Editing a minibinder against transcription elongation factor GreA

The binder covered a surface of bacterial GreA that ran from a charged helix, across a patch of prolines and other nonpolar residues, to strands bearing aromatic side chains. All structures and binding outcomes described here were computed, and none was measured.

Target sequence: MNGHKKIQVTKEGLDSIKDELDILIEVKRPKVVERLSNARTQGDLAENSDYHNAKDELEFLDGRIAELEDVLKNSEVLSQGSNGGGISVGTKVTLKTNGQKHIFHIVGEWEADPIQKKISHTSPLGHALIGKRVGEKVEVEAPVGKVIYEILSIE

Starting binder sequence: SLRRRLRYLRQRLQPNRRQLRRRRRRRAKKKEEEDEEEEEEEEFIEYLFVDYQISLIWRIERIEKEIEEEEQ

Predicted starting complex, target first:
């Protein structure tokens, strides 16, 4: 019981989790199970690429389902506008570095996606930004060396 | 379960072949039409990938520690 910590989510994040779980459980998983079943009837499972691909996909799906179910079980919903003074989960952040502006969102670990500029609040960059305010500068150690970011806006 | 989540995160850490092929095609095409602003944006996205990978490694280590504690 001690050390148990709730996962902070936004309302939008919670709804997104439920939508993804619906698709995974009701749509994707049955299709993969059917593919796996069909491949088993073909014999020589060791050399059957369809069987191995379906098995790998099923393991991936079940892993994602388990992650999202853990978040739902252990989450608490943040009030809208609950932290208006600093960067938190659900915040849209504009940073400046080397004269360039970068816009991204701070999200939960299960939502992180670099291509969509969604950064986990627990990543090196995300963690360094949590609690910071507009106008503050943050130094982060990147592969190319130390980089200084200035926070231009928080939404 | 913890072991299922661990396997999933380890799979996420490995490069996705489909995403890697898309990035290679886009980078080759942009080389022909390259400009500084797009190049700097791509460098930031690559930094975010490293940032993401580090966070995955930390999640994996936390789960490995939890599994070890349960087996004690």
């Amino acid at each position: 019981m001690n050390g148990h910590k709730k996962i902070q989510v936004t309302k939008e994040g919670l709804d997104s989790i439920k939508d993804e779980l619906d698709i995974l459980i009701e749509v994707k998983r049955p299709k993969v199970v059917e593919r796996l079943s069909n491949a088993r009837t073909q014999g020589d499972l060791a050399e059957n690429s369809d069987y191995h691909n379906a098995k790998d996909e099923l393991e991936f799906l079940d892993g994602r389902i388990a992650e999202l179910e853990d978040v739902l079980k252990n989450s608490e919903v943040l009030s809208q506008g609950s932290n208006g003074g600093g960067i938190s989960v659900g915040t849209k952040v504009t940073l400046k570095t080397n004269g360039q502006k970068h816009i991204f969102h701070i999200v939960g670990e299960w939502e992180a996606d670099p291509i969509q500029k969604k950064i986990s609040h627990t990543s090196p960059l995300g963690h360094a930004l949590i609690g910071k305010r507009v106008g503050e500068k943050v130094e982060v150690e990147a592969p190319v060396g130390k980089v200084i970011y200035e926070i231009l806006s928080i939404e | 379960s913890l072991r299922r989540r661990l396997r999933y995160l380890r799979q996420r850490l490995q490069p996705n072949r489909r995403q890697l092929r898309r990035r290679r095609r886009r980078r080759a095409k942009k080389k022909e039409e390259e400009d500084e602003e797009e190049e700097e944006e791509e460098e930031f996205i690559e930094y975010l990938f490293v940032d993401y990978q580090i966070s995955l490694i930390w999640r994996i280590e936390r789960i490995e520690k939890e599994i070890e504690e349960e087996e004690q």

The binder's first helix lay along the target helix from Phe60 to Asp70. Its second helix reached from the target's His102 and Tyr149, past Pro114 and Pro124, to Glu109. Every edit below was made in the binder, and each variant was compared with the baseline, the best design up to that point.

1. Tyrosine 8 to arginine, valine 50 to alanine and aspartate 51 to leucine ranked far worse. No reliable pose emerged. In the baseline, Tyr8 had lain against the target helix, Val50 against target Pro143, and Asp51 had hydrogen-bonded to target Ser123 and the Leu125 backbone. Leucine could not supply those bonds, but no edit was isolated.

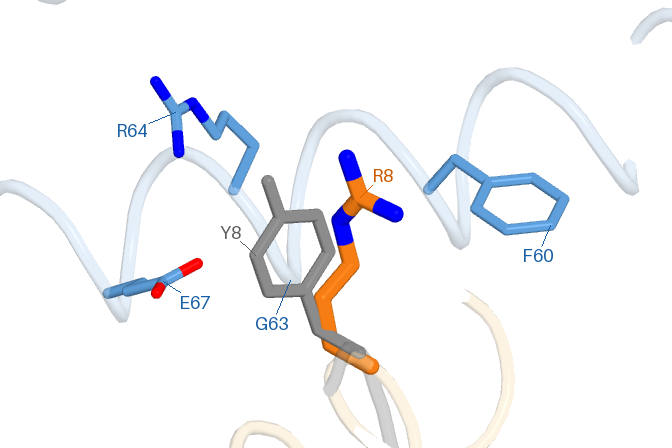
Tyrosine 8 to arginine near target Phe60, Gly63, Arg64 and Glu67, with the old side chain gray, the new one orange and target residues blue. In every panel, a dashed line is a polar contact in that particular model; only those that persist from model to model count as bonds in the text.

2. Tyrosine 8 to serine, arginine 12 to isoleucine and glutamate 40 to threonine were strongly disfavored by the calculation. Tyr8 had covered target Phe60, Gly63, Arg64 and Glu67 and hydrogen-bonded to Arg64, whereas serine only grazed that surface. Ile12 lost target Phe60, while Thr40 kept target Gln100. Poorer packing by the first helix was the likely cause.

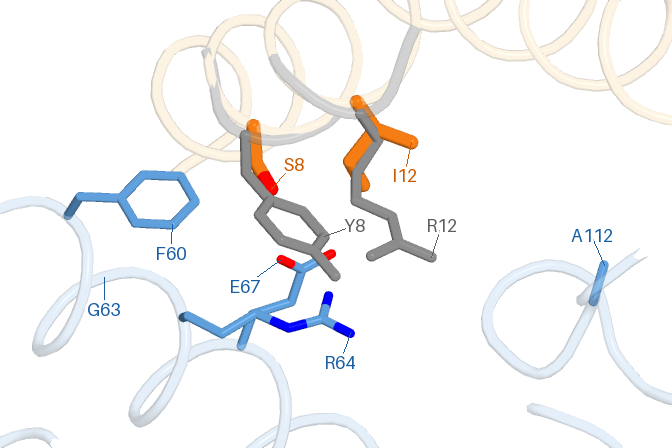
Tyrosine 8 to serine and arginine 12 to isoleucine near target Phe60, Arg64 and Glu67.

3. With tyrosine 8 to arginine and isoleucine 45 to methionine, predicted affinity was much lower. Arg8 rested on target Ala66, away from the tyrosine's site, and binder Arg4 lost its packing. Met45 kept target Lys117 and added Ile115. This suggested that the site needed a broad ring, which fits well over a glycine such as target Gly63.

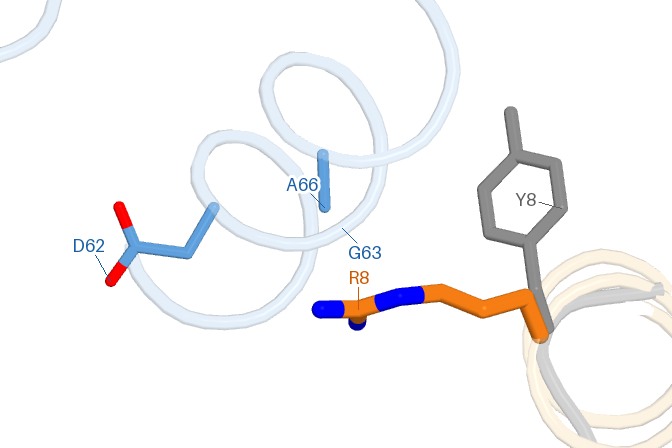
Tyrosine 8 to arginine near target Asp62, Gly63 and Ala66, with the old binder laid onto the new pose.

4. Arginine 7 to alanine, arginine 12 to phenylalanine and leucine 48 to phenylalanine were predicted to destabilize the complex greatly. The pose was uncertain. Arg7 had been peripheral, Arg12 had touched target Phe60, and Leu48 had nestled among target Pro114, Lys117 and Ile119, where a rigid ring may have been too bulky.

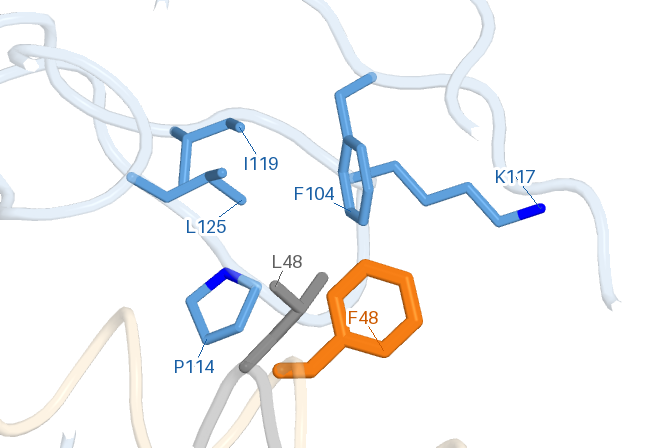
Leucine 48 to phenylalanine near target Pro114, Lys117 and Ile119.

5. Phenylalanine 49 to lysine, arginine 59 to phenylalanine and arginine 62 to aspartate ranked much worse. The binder could not be placed reliably. Phe49 had covered target Pro114 and Ile115, Arg59 had formed salt bridges with target Glu67 and Glu109, and Arg62 had also paired with Glu109. Charging a nonpolar contact and facing acid with acid could each have contributed.

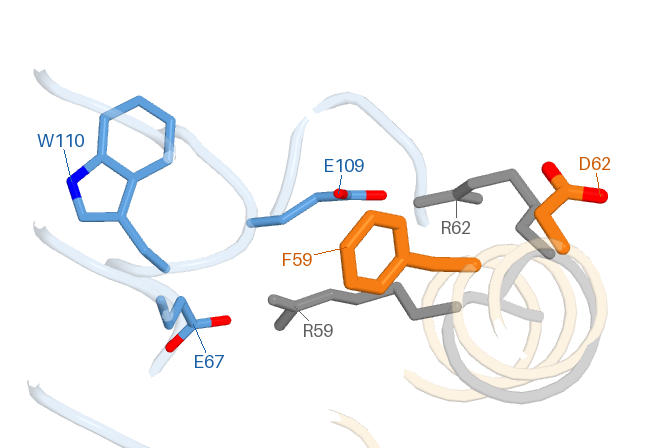
Arginine 59 to phenylalanine and arginine 62 to aspartate near target Glu67, Glu109 and Trp110, with the variant laid onto the earlier pose.

6. The calculation heavily disfavored arginine 5 to threonine with leucine 9 to valine. Arg5 had stretched over target Ala66 and Glu67 to a salt bridge with Asp70, and Leu9 had brushed Glu67. Neither replacement held a steady contact, perhaps because both were too short.

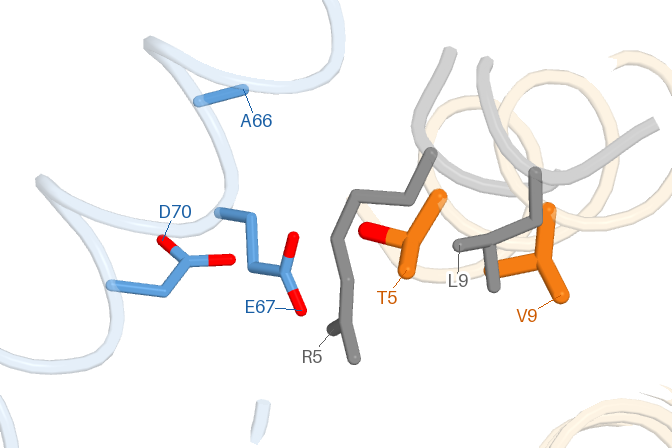
Arginine 5 to threonine and leucine 9 to valine near target Ala66, Glu67 and Asp70.

7. Serine 1 to asparagine with serine 55 to histidine was predicted to stabilize the complex. Ser55 had touched only target Ser123. Histidine kept that contact and hydrogen-bonded to target Ser120 and the Glu109 backbone, so its larger polar ring seemed to suit this polar recess. Asn1 settled onto target Ala66, while binder Arg4 loosened. The credit could not be divided, and both edits entered the baseline.

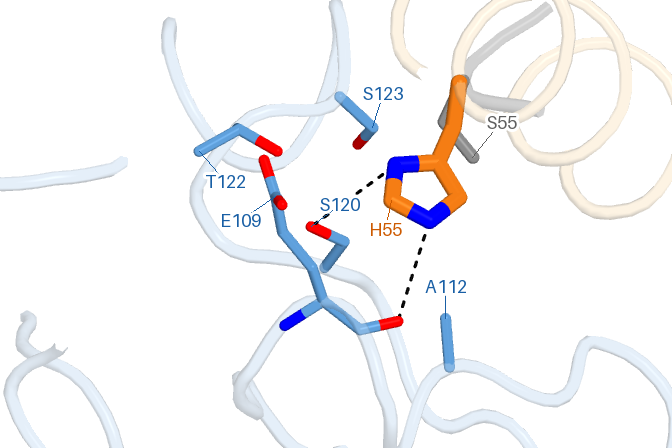
Serine 55 to histidine near target Glu109, Ser120 and Ser123.

8. Glutamine 11 to methionine, tyrosine 52 to phenylalanine and isoleucine 54 to threonine gave higher predicted affinity. Met11 kept target Phe60 and added Glu59. Phe52 stayed on target Ala112 and Pro114, a nonpolar spot with no evident use for a hydroxyl, and Thr54 stayed on target Pro124. Binder Arg12 gained a hydrogen bond to the target's Ala112 backbone, though it neared the like-charged Arg64. The edits were carried forward together, their separate effects unknown.

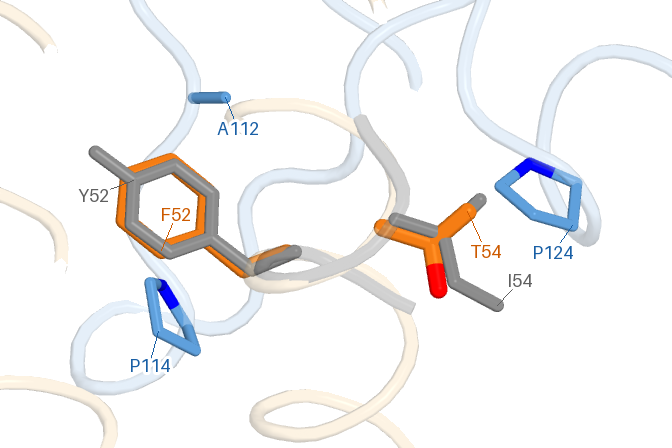
Tyrosine 52 to phenylalanine and isoleucine 54 to threonine near target Ala112, Pro114 and Pro124.

9. Glutamate 40 to isoleucine, phenylalanine 44 to histidine and arginine 59 to glutamine ranked worse. Ile40 drew back from target Gln100. His44 gave up target Phe104 but hydrogen-bonded to Tyr149. Neutral Gln59 still touched target Glu109 without the arginine's salt bridges, a plausible cost. Binder Tyr8 and Glu41 also lost polar contacts.

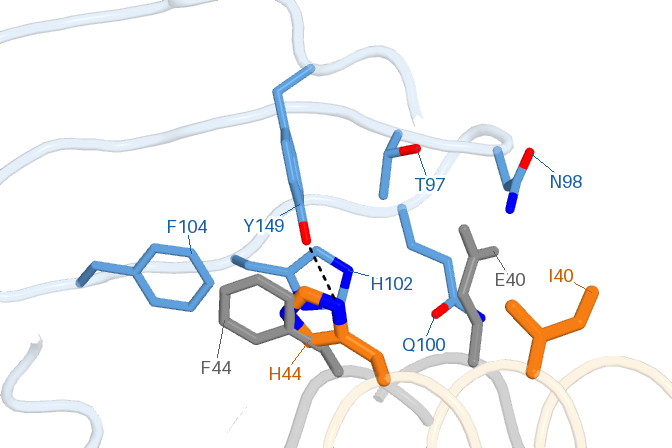
Phenylalanine 44 to histidine and glutamate 40 to isoleucine near target Gln100, His102, Phe104 and Tyr149.

10. Predicted affinity fell sharply with leucine 48 to valine and arginine 59 to methionine. Val48 kept target Ile119 and exchanged Lys117 for Pro114. Met59 left the target's glutamates for Trp110, and binder Arg5 and Arg12 lost packing. Nonpolar contact apparently did not replace charge pairing, although valine may have shared the blame.

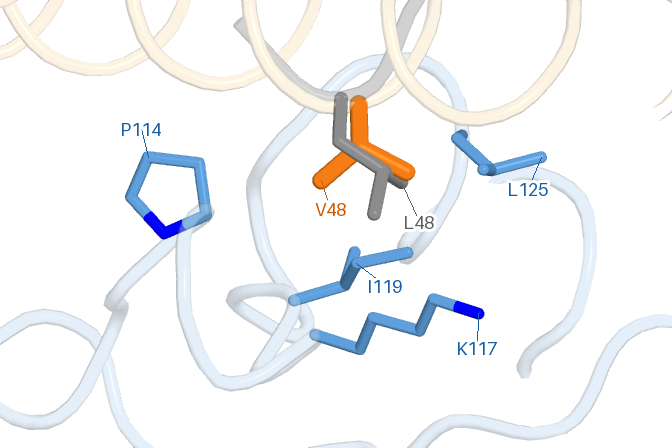
Leucine 48 to valine near target Pro114, Lys117 and Ile119.

11. Aspartate 51 to proline and threonine 54 to proline were predicted to destabilize the complex severely. No dependable pose remained. The edits removed Asp51's hydrogen-bonding group and altered the contact with target Pro124. Prolines lack a backbone amide hydrogen and probably also disrupted the second helix.

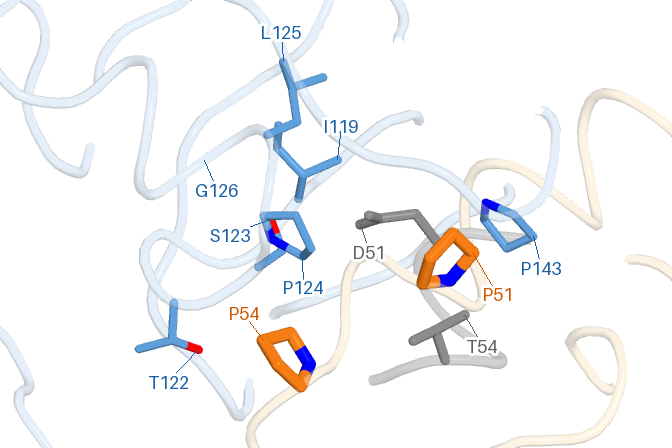
Aspartate 51 to proline and threonine 54 to proline near target Ser123, Pro124 and Leu125.

12. Arginine 5 to isoleucine with glutamate 37 to aspartate left predicted affinity about unchanged. Ile5 lost the salt bridge but still packed against target Ala66, Glu67 and Asp70, and position 37 stayed at the fringe of target Gln100. Set beside the threonine variant, this suggested that packing mattered more than charge at position 5. The baseline was retained.

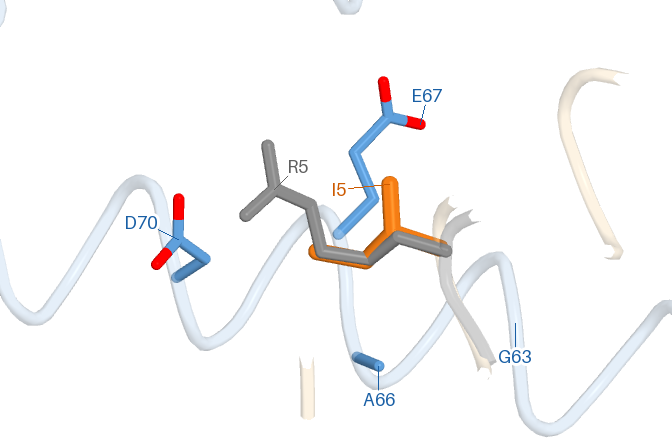
Arginine 5 to isoleucine near target Ala66, Glu67 and Asp70.

13. Phenylalanine 44 to methionine with arginine 59 to methionine ranked far worse. Met44 preserved the packing on target His102, Phe104 and Tyr149. Met59 touched target Glu109 and Trp110 but could form no salt bridge, making it the likelier cause.

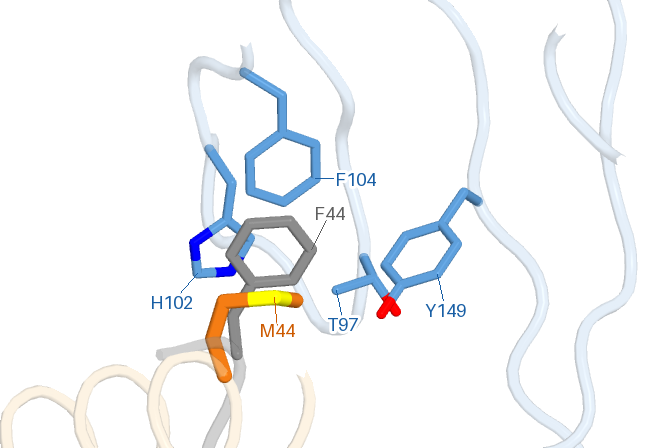
Phenylalanine 44 to methionine near target His102, Phe104 and Tyr149.

14. Arginine 4 to lysine, phenylalanine 52 to methionine and arginine 59 to glutamine were strongly disfavored by the calculation. Lys4 lost an already marginal contact, Met52 kept target Pro114 but not Ala112, and Gln59 scarcely reached target Glu109. Binder Arg5 also came off the target helix. The missing charge at 59 was again suspect.

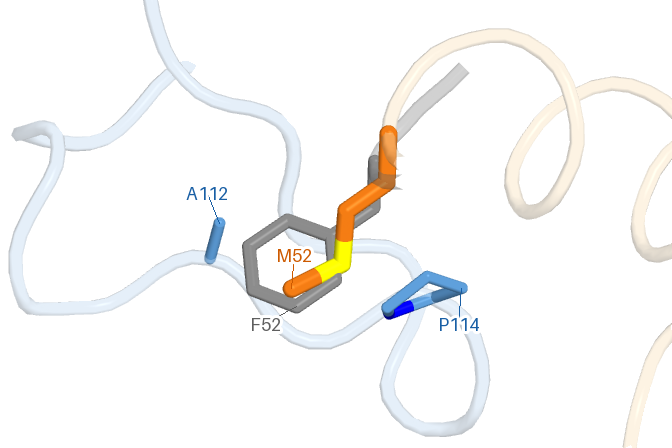
Phenylalanine 52 to methionine near target Ala112 and Pro114.

15. Glutamate 43 to lysine with phenylalanine 44 to asparagine ranked about level with the baseline. Lys43 lost target Val144. Asn44 hydrogen-bonded to target His102 and Tyr149 and still touched Phe104, which binder Leu48 now reached too. These gains may have offset the lost ring. Neither edit was kept.

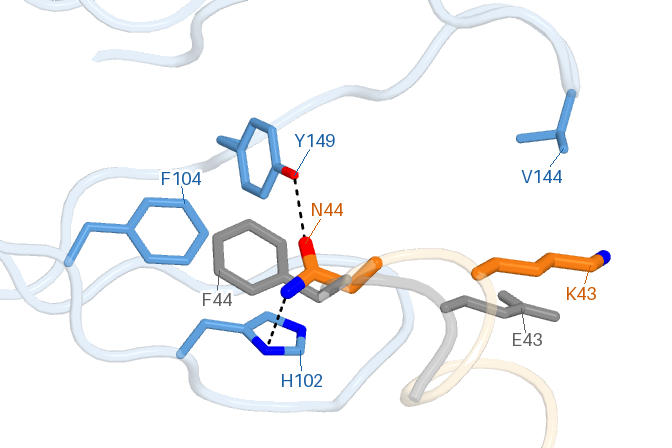
Phenylalanine 44 to asparagine and glutamate 43 to lysine near target His102, Phe104, Val144 and Tyr149.

16. The calculation was essentially indifferent to glutamine 19 to glutamate, lysine 31 to glutamate and phenylalanine 44 to glutamine. Positions 19 and 31 had no lasting target contact before or after. Gln44 touched target His102 and hydrogen-bonded to Tyr149, while binder Leu48 took over Phe104. The baseline stood.

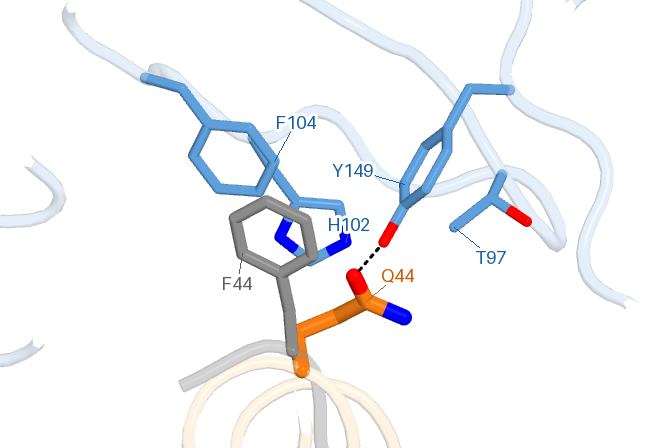
Phenylalanine 44 to glutamine near target His102, Phe104 and Tyr149.

17. Glutamate 40 to glutamine with arginine 62 to serine made little difference to predicted affinity. Gln40 stayed on target Gln100, and Ser62 gave up the salt bridge to target Glu109. That bridge appeared dispensable, perhaps because binder Arg59 still paired with the same glutamate. The edits were not adopted.

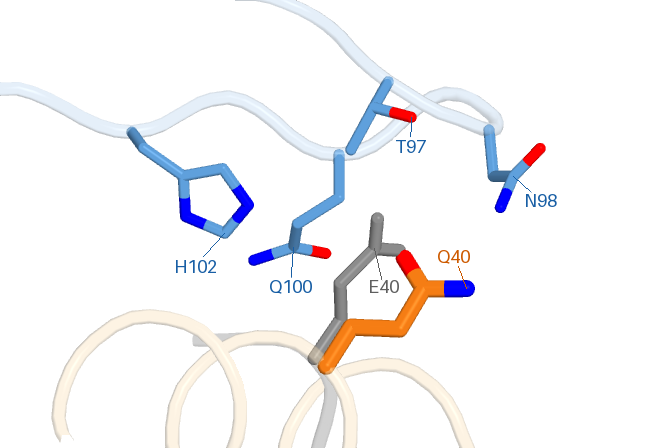
Glutamate 40 to glutamine near target Asn98, Gln100 and His102.

18. Glutamate 40 to glutamine, phenylalanine 44 to valine and isoleucine 45 to methionine ranked about the same as the baseline. Gln40 gained a hydrogen bond to target Gln100, and Val44 kept target His102 and Phe104 but lost Tyr149. Met45, like isoleucine, only skimmed the target. Its tolerance here pointed to the Tyr8 edit as the liability in variant 3. Nothing was carried forward.

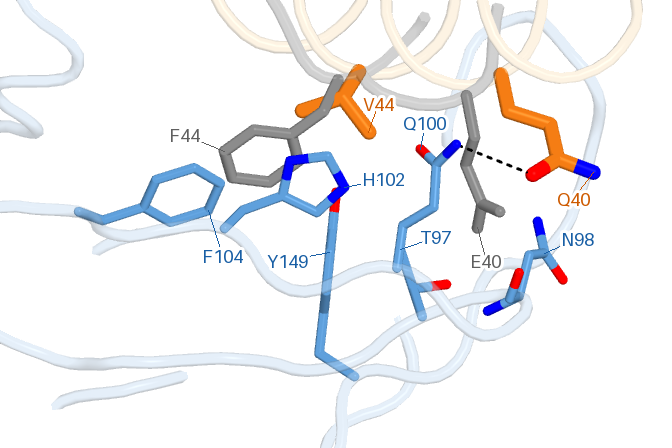
Phenylalanine 44 to valine and glutamate 40 to glutamine near target Gln100, His102, Phe104 and Tyr149.

The best design was variant 8, which carried Asn1, Met11, Phe52, Thr54 and His55. It ranked better than the start and had a confidently predicted interface.

Final binder sequence: NLRRRLRYLRMRLQPNRRQLRRRRRRRAKKKEEEDEEEEEEEEFIEYLFVDFQTHLIWRIERIEKEIEEEEQ

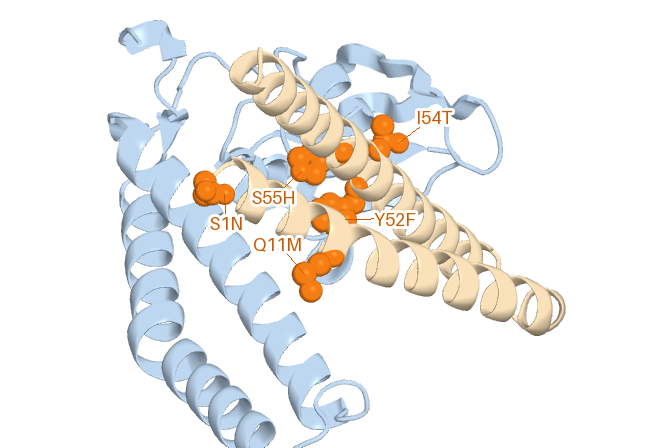
The whole final complex, with the target pale blue, the binder pale orange and side chains that differ from the start as orange spheres.

Because edits always came in groups, the preferences at single positions remained inferences. On the first helix, the predictions favored tyrosine at 8 over target Gly63 and enough bulk at 5 to pack on the target helix. On the second, they favored arginine at 59 facing target Glu67 and Glu109, since every variant that replaced it ranked worse. The best design also had nonpolar Leu48, Phe49 and Phe52 around the target's Pro114 patch, and hydrogen-bonding Asp51 and His55 at target Ser123 and Ser120, respectively. Positions 40, 44, 45 and 62 tolerated some substitutions without predicted gain. The predictions argued against losing the ring at 8 or the charge at 59 and, less directly, against resizing Leu48, replacing Asp51 with a nonpolar residue, or putting prolines in the second helix.